The starting design is a nanobody (VHH) that sits against the helices of a helix-turn-helix domain protein from Thiocapsa, using all three CDRs and part of its framework.

Target sequence: MNRELSRSEQIGQRLTSTRIRNGWSIEELALHTNGTISKSRISNFEAGLRRPDIEIAEILATTFGDVSAAWLLKLEKSPDSSAQRPKDEPTKIAGQGSVRGFL

Starting nanobody: EVQLQASGGGLVQAGGSLRLSCAASRSISSGTPMGWYRQAPGKQRELVASIKGANNIVYPDSVKGRFAISRDNAENTVYLQMNSLKPEDTAVYYCNTVDSYFNKFWGQGTQVTVSS

A model of the two together, with the target as the first chain:
């Protein structure tokens, strides 16, 4: 498969980094959504095999409490609205979640 | 980084209650998740309770209705109230949070032993 990350894979990376920032396993994230998003669905979103729709992204954003659904869906560059910050990812393609590579 | 101290374990008869405490060495934001886990001999460590903010509290089915997590931000402390204890609740109980590098950070464990 091509090395460039698809939009769905980039969304998955944001989901993974945010979940790990909370110290949650995939199963724990599913529990924190009150089971409205299953463990297998979260796994597929993180792998980029499926893309969350708007409703799912809103549930996830509410569950996390510190990111927006728009950011999760790659409609914003920064969860803190720092769109004027021109930042190439010089180290890893994973962007803000480059530390992810250690997991 | 933060230090966590868990306490309140002990020996208790089945049907009894215990309250575990986990004190943090400094303030932890209410938005930062904290949790209780347990590990019985020969088993993997498993989630017992997790709290994020005031309203996002979860329990696995094995303890739901018997255990209650709560958080006192003024005292930098998270609690686990354990009621209707069963012998299968026997384990070392750990509290955790995440550190500034987003790694799970664990307190020392406290032993809970439930006799039949």
């Amino acid at each position: 498969m091509n090395r460039e990350l698809s939009r769905s894979e980039q969304i998955g990376q944001r989901l993974t980094s945010t979940r790990i920032r909370n110290g949650w396993s995939i199963e724990e994230l599913a529990l924190h959504t009150n089971g409205t998003i299953s463990k297998s669905r979260i796994s597929n979103f993180e792998a980029g095999l499926r893309r969350p729709d708007i409703e799912i992204a809103e549930i996830l954003a509410t569950t996390f409490g510190d990111v927006s659904a728009a950011w999760l869906l790659k409609l914003e560059k920064s969860p803190d609205s720092s769109a004027q910050r021109p930042k190439d990812e010089p180290t890893k393609i994973a962007g803000q979640g480059s530390v992810r590579g250690f997991l | 980084e933060v230090q966590l101290q868990a306490s309140g374990g002990g020996l208790v008869q089945a049907g009894g209650s215990l309250r575990l405490s986990c004190a943090a060495s400094r303030s932890i934001s209410s938005g930062t998740p904290m949790g209780w886990y347990r590990q019985a001999p020969g088993k993997q460590r498993e989630l017992v309770a997790s709290i994020k903010g005031a309203n996002n509290i979860v329990y696995p089915d094995s303890v739901k209705g018997r255990f209650a997590i709560s958080r006192d931000n003024a005292e930098n402390t998270v609690y686990l109230q354990m009621n209707s204890l069963k012998p299968e609740d026997t384990a070392v109980y750990y509290c955790n949070t995440v550190d500034s590098y987003f790694n799970k950070f664990w307190g020392q464990g406290t032993q809970v032993t439930v006799s039949s």

Numbering is sequential along each chain, without an antibody scheme. The binder's CDR2 gathers around target His32, and its Lys52 reaches target Asn22, Trp24 and Phe64. Framework Tyr37 hydrogen-bonds to target Glu28, Pro33 of CDR1 rests on target Asn22 and Trp24, and CDR3 meets target Arg21 and Gly23. All structures and effects here are computed from models of the interface; none is measured.

The first variant combines Asn55→Leu and Val58→Ala in CDR2 with Val98→Thr in CDR3, and its predicted engagement with the target intensifies. The smaller Ala58 keeps valine's packing against target Leu31 and His32. Position 55 still has no steady partner, and position 98 still only grazes the target, so the contacts do not explain the gain. This variant becomes the baseline, the best design so far, on which further mutations are made.

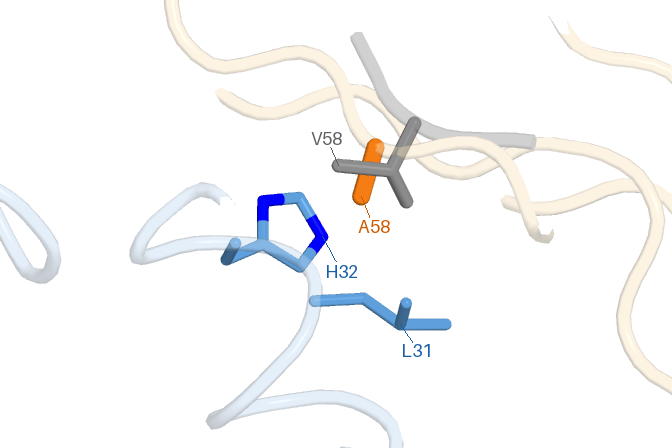
Val58→Ala beside target Leu31 and His32, with the old side chain gray, the new one orange and target residues blue. Here and below, any dashes link polar atoms that lie close in one sampled model; the description keeps to bonds found in a majority of the models.

Ser50→Thr with Asn56→Thr is predicted to make the nanobody bind far worse. In the baseline, both CDR2 residues hydrogen-bond to target His32, while Ser50 also bonds to target Trp24 and Asn56 to the backbone of target Thr63. The variant cannot be placed reliably. Threonine offers a hydroxyl, but its branching methyl may crowd this site.

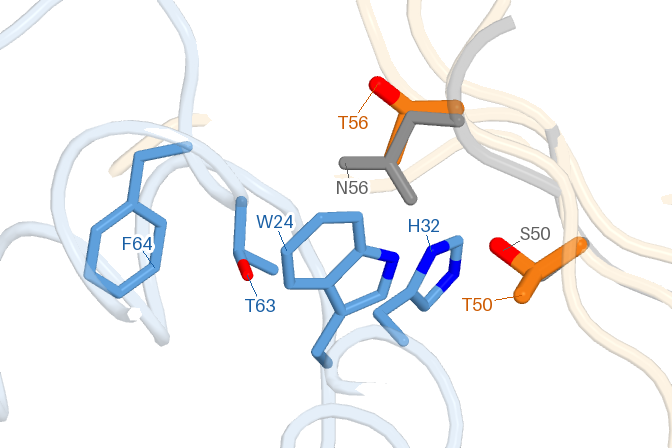
Ser50→Thr and Asn56→Thr laid onto the earlier pose, near target Trp24, His32 and Thr63.

Together, Tyr59→Glu in CDR2 and Phe102→Met in CDR3 are predicted to be highly detrimental to binding. Tyr59 only brushes target Leu31, whereas Phe102 lies against target Arg21. With both rings gone, no dependable pose emerges, and the contacts cannot say which mutation is responsible.

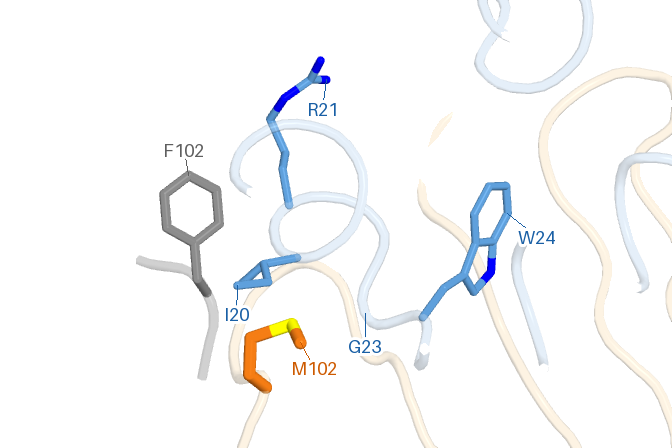
Phe102→Met laid onto the earlier pose, near target Ile20 and Arg21.

Given Asn56→Ser and Phe102→Ser, predicted binding rises. The shorter Ser56 keeps a hydrogen bond to target His32 but gives up the one to Thr63, and position 102 moves from target Arg21 to Ile20. The binder shifts, bringing its Thr98 against target Asn22 and Gly23. Smaller side chains may allow a closer fit, and both join the baseline.

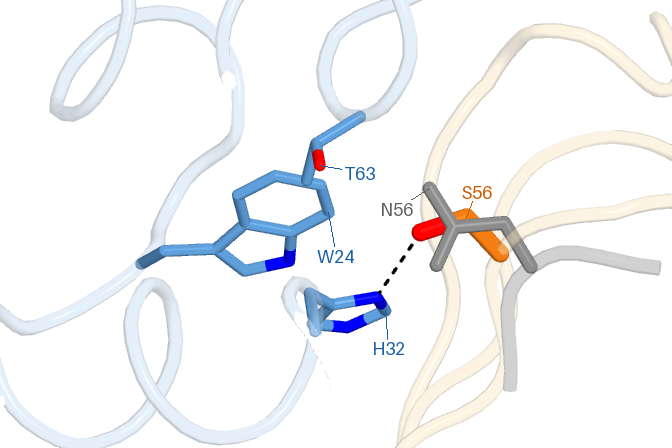
Asn56→Ser near target Trp24, His32 and Thr63, with the old binder laid onto the new pose.

With Ser50→Glu, Ile51→Gln and Ser56→Tyr in CDR2, modelled engagement fades sharply. The two serines normally hydrogen-bond to target His32, which the binder's Ile51 just skims. The variant has no trustworthy pose, plausibly because glutamate and tyrosine need more room than the serines occupy.

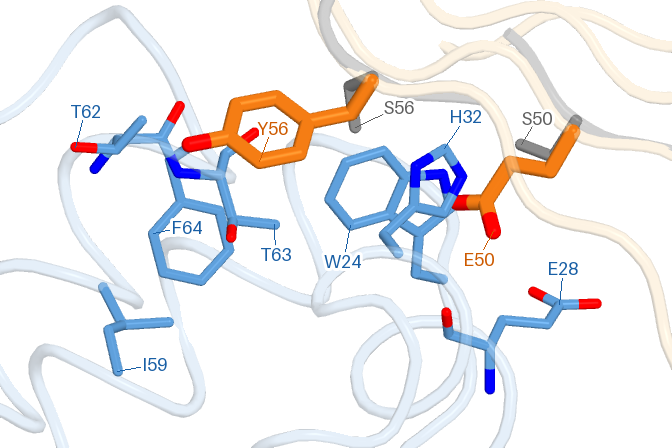
Ser50→Glu and Ser56→Tyr laid onto the earlier pose, around target Trp24, Glu28, His32 and Thr63.

Ser56→Asn, Thr98→Arg and Ser102→Phe are expected to make binding much worse. Asn56 regains the backbone of target Thr63, Arg98 leaves target Asn22 and bonds to the Gly23 backbone, and Phe102 finds no steady partner in place of target Ile20. As the pose moves, binder Ser50 loses its bond to target Trp24, and binder Lys52 its salt bridge to target Asp66. The long arginine may be displacing the binder, though it is not tested alone.

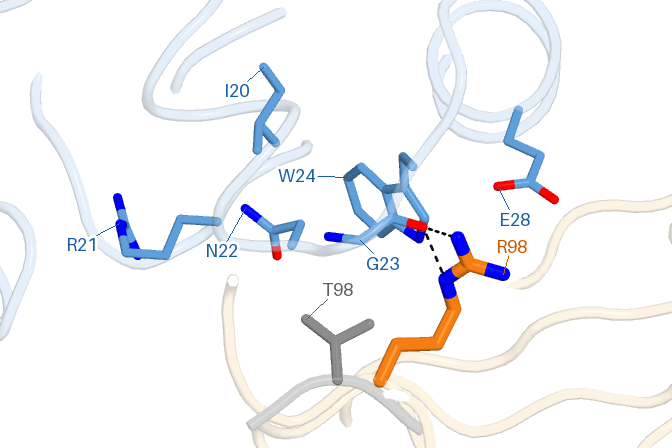
Thr98→Arg near target Arg21, Asn22 and Gly23.

Applied to the baseline, Ser50→Arg and Ser56→Met are predicted to be strongly detrimental. Long side chains replace both small hydroxyl-bearing partners of target His32, and the binder's placement becomes uncertain. Crowding and lost hydrogen bonds are both plausible causes.

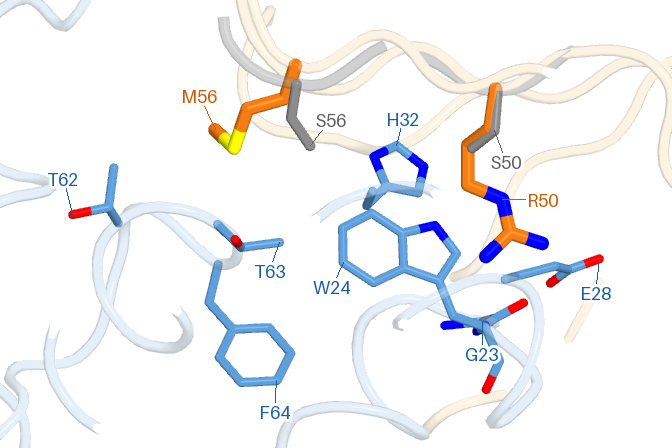
Ser50→Arg and Ser56→Met laid onto the earlier pose, around target Trp24, Glu28, His32 and Thr63.

Given Ser56→Asn, Thr98→Val and Asn103→Arg, computed binding stays about level. Asn56 adds packing on target His32 and a bond to the Thr63 backbone, while Val98 loosens from target Asn22 and Gly23. Position 103 in CDR3 has no steady contact before or after. The pose shifts, and gains and losses may cancel, so the baseline stays.

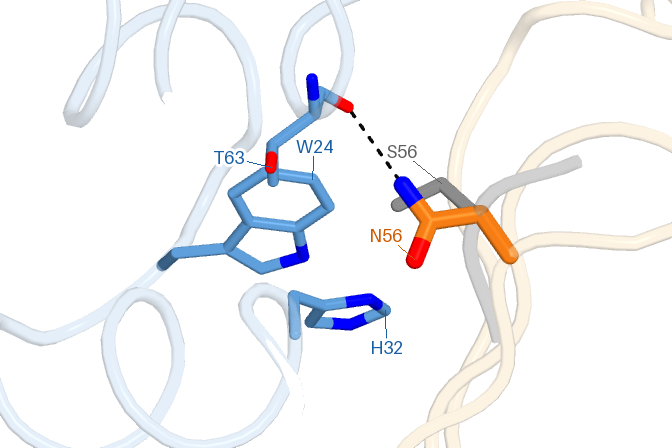
Ser56→Asn beside target Trp24, His32 and Thr63.

The variant with Ile51→Phe and Ser56→Asp is predicted to engage the target far more weakly. Ile51 makes only glancing contact with target His32, whereas Ser56 hydrogen-bonds to it. No reliable pose results. A carboxylate may be costly to bury at position 56, or the phenyl ring may distort CDR2.

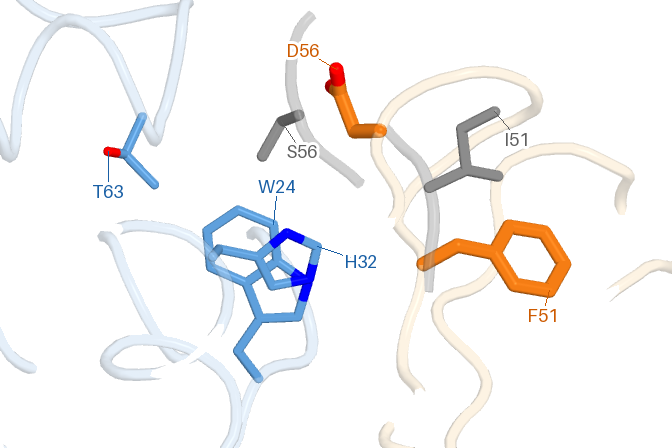
Ile51→Phe and Ser56→Asp with target Trp24, His32 and Thr63.

Gly53→Thr, alone in CDR2, is predicted to make the nanobody bind far better. Glycine has no steady contact, and threonine only grazes target Glu89 and Ile93, but the pose changes. Binder Ile51 now packs against target Ile93, Lys52 against target Phe64, and Leu55 against target Thr62. Binder Ser50 lets go of target Trp24, and Thr98 of target Gly23. The benefit seems largely indirect: threonine restricts the backbone more than glycine and may hold the loop where it meets both a target helix and a target strand. Thr53 enters the baseline.

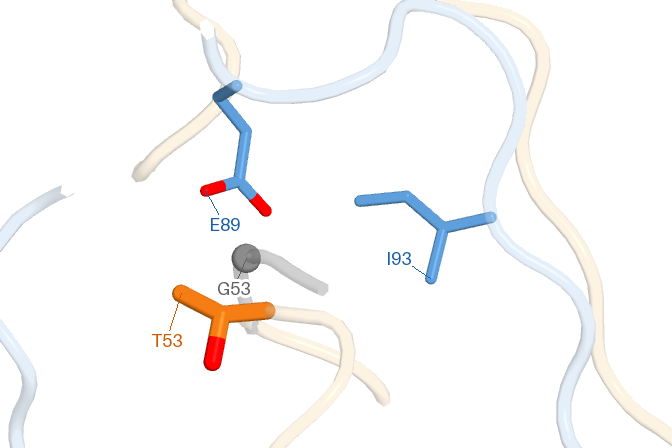
Gly53→Thr near target Glu89 and Ile93, with the old binder laid onto the new pose.

Ser30→Glu in CDR1, combined with Thr53→Gly and Ser102→Phe, is predicted to be very detrimental. Position 30 loses a faint contact with target Glu89, and Phe102 returns from target Ile20 to Arg21. The binder shifts and gives up the packing that arrived with Thr53, at positions 51, 52 and 55. That points to the restored glycine, although the other mutations may contribute.

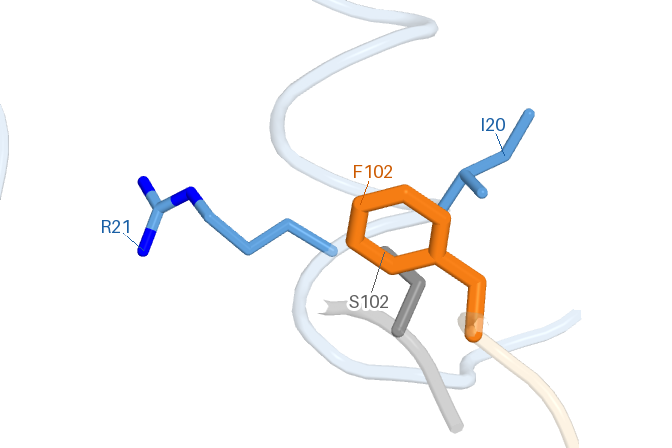
Ser102→Phe beside target Ile20 and Arg21.

Given Ser50→Lys, Leu55→Val and Thr98→Pro, predicted binding drops steeply. Lys50 abandons target His32 for a salt bridge with Glu28 and contacts with Gly23 and Trp24. The shorter Val55 scarcely reaches target Thr62. Pro98 keeps target Asn22 and adds Gly23, while binder Lys104 loses its hold on that glycine. The new salt bridge apparently cannot repay these losses.

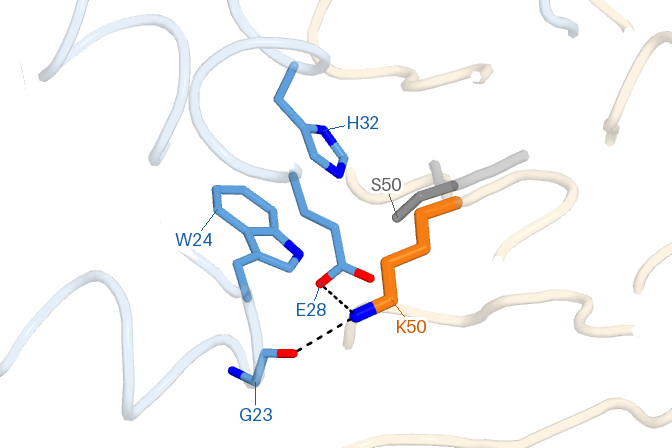
Ser50→Lys among target Gly23, Trp24, Glu28 and His32.

With Ala54→Val and Tyr59→Gly in CDR2, expected engagement fades greatly. Ala54 lightly touches target Glu89 and Ile93, while Tyr59 by now lies against target Gly95 and hydrogen-bonds to its backbone. The variant cannot be positioned with confidence. Losing the tyrosine may remove an anchor, though valine could also crowd the loop.

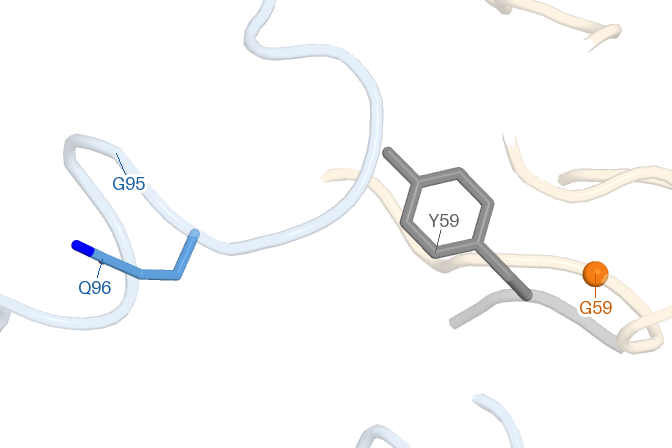
Tyr59→Gly beside target Gly95 and Gln96.

Ser29→Gly in CDR1 is predicted to make little difference to binding. Neither residue has a steady target contact, which fits the result, and binder Thr98 regains target Gly23 without evident benefit. The baseline keeps Ser29.

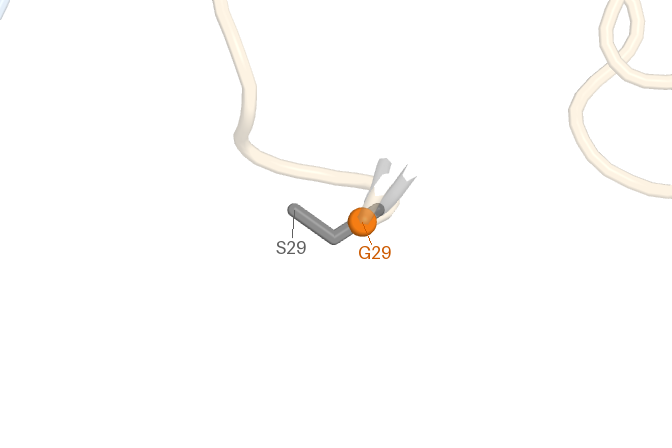
Ser29→Gly, with no target residue close enough to draw.

Applied together, Ser50→Arg, Ser56→Arg and Ser102→Asn are predicted to harm binding severely. In the baseline, Ser50 and Ser56 hydrogen-bond to target His32, Ser56 also bonds to the backbone of target Thr63, and Ser102 rests on target Ile20. No convincing pose remains, perhaps because two bulky, positive arginines cannot share the space around the histidine.

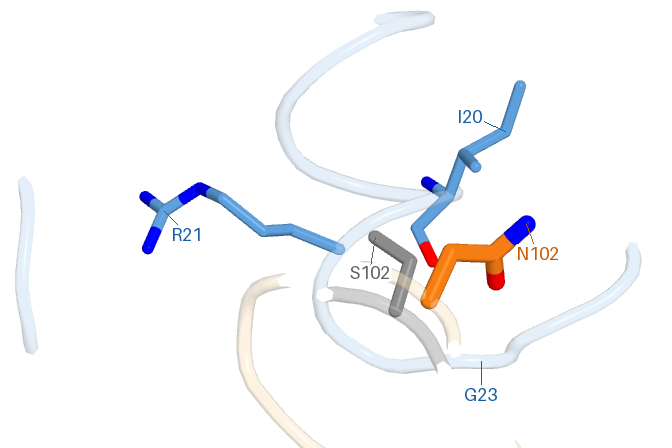
Ser102→Asn laid onto the earlier pose, near target Ile20, Arg21 and Gly23.

Given Lys104→Leu alone in CDR3, modelled binding drops sharply. Lysine lies along target Gly23 and hydrogen-bonds to its backbone. Leucine's shorter, nonpolar side chain cannot donate such a bond, which may be why the variant finds no dependable pose.

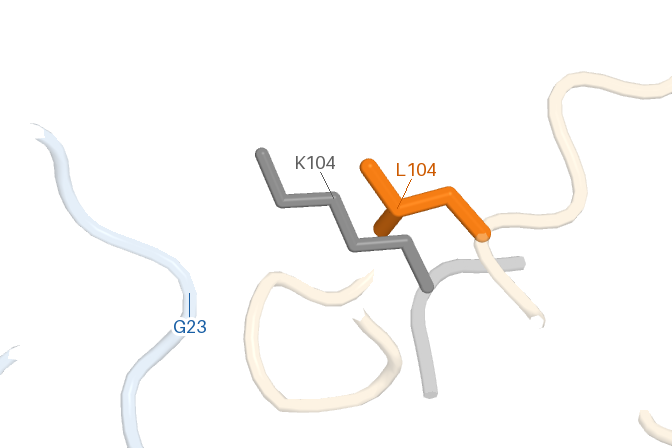
Lys104→Leu laid onto the earlier pose, beside target Gly23.

The Ile57→Asn variant's predicted engagement fades. This CDR2 position keeps its packing on target Gly95 and adds hydrogen bonds with target His32 and Gln96, and further contacts appear elsewhere. These gains do not explain the decline, though polar groups do pay a price for leaving water. The baseline keeps Ile57.

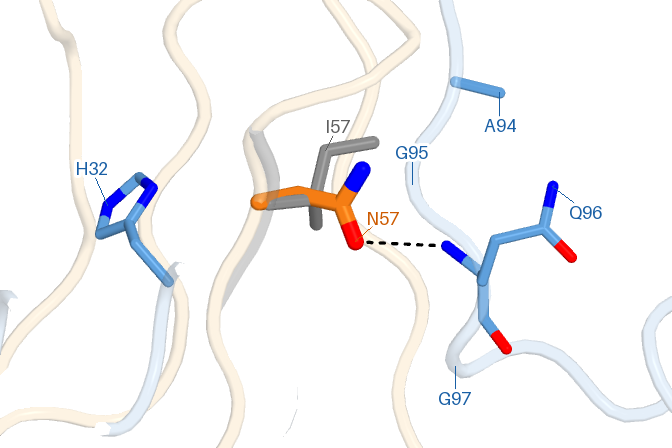
Ile57→Asn near target His32, Gly95 and Gln96.

The best design overall is the baseline reached with Gly53→Thr, which also carries Asn55→Leu, Asn56→Ser, Val58→Ala, Val98→Thr and Phe102→Ser. It is predicted to bind far better than the starting design, and its interface is modelled with confidence.

Final nanobody: EVQLQASGGGLVQAGGSLRLSCAASRSISSGTPMGWYRQAPGKQRELVASIKTALSIAYPDSVKGRFAISRDNAENTVYLQMNSLKPEDTAVYYCNTTDSYSNKFWGQGTQVTVSS

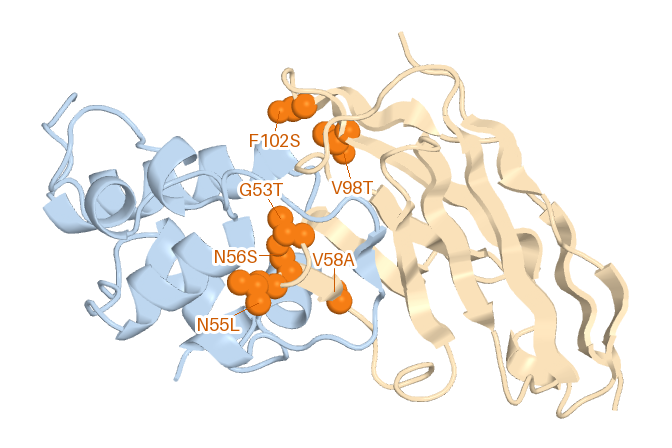
The final complex, with the target pale blue, the binder pale orange and side chains that differ from the start as orange spheres.

The predictions favor a binder that holds the target's helices and its strand together. Around target His32, they favor small polar side chains: serine at binder position 50 and serine at 56, where asparagine also appears tolerable. Thr53 is the clearest single gain, accompanied by nonpolar packing from binder Ile51 and Leu55. Binder Lys52 pairs with target Asp66, Tyr37 bonds to target Glu28, and Lys104 supplies a long donor for the backbone of target Gly23. Compact Ala58, Thr98 and Ser102 fill out the binder's contact with the helices.

Along the strand and its flanking loops, binder Ile57 and Tyr59 rest on target Gly95. Framework Ile69, Arg71 and Asn73, untested by mutation, pair backbone to backbone with target Gly95, Ile93 and Thr91.

The predictions disfavor glycine at binder position 53, asparagine at 57 and leucine at 104. On the evidence of combined mutations only, they also disfavor replacing Tyr59 or putting branched, bulky or charged residues at 50 and 56. An added hydrogen bond or salt bridge is not enough by itself to improve predicted binding.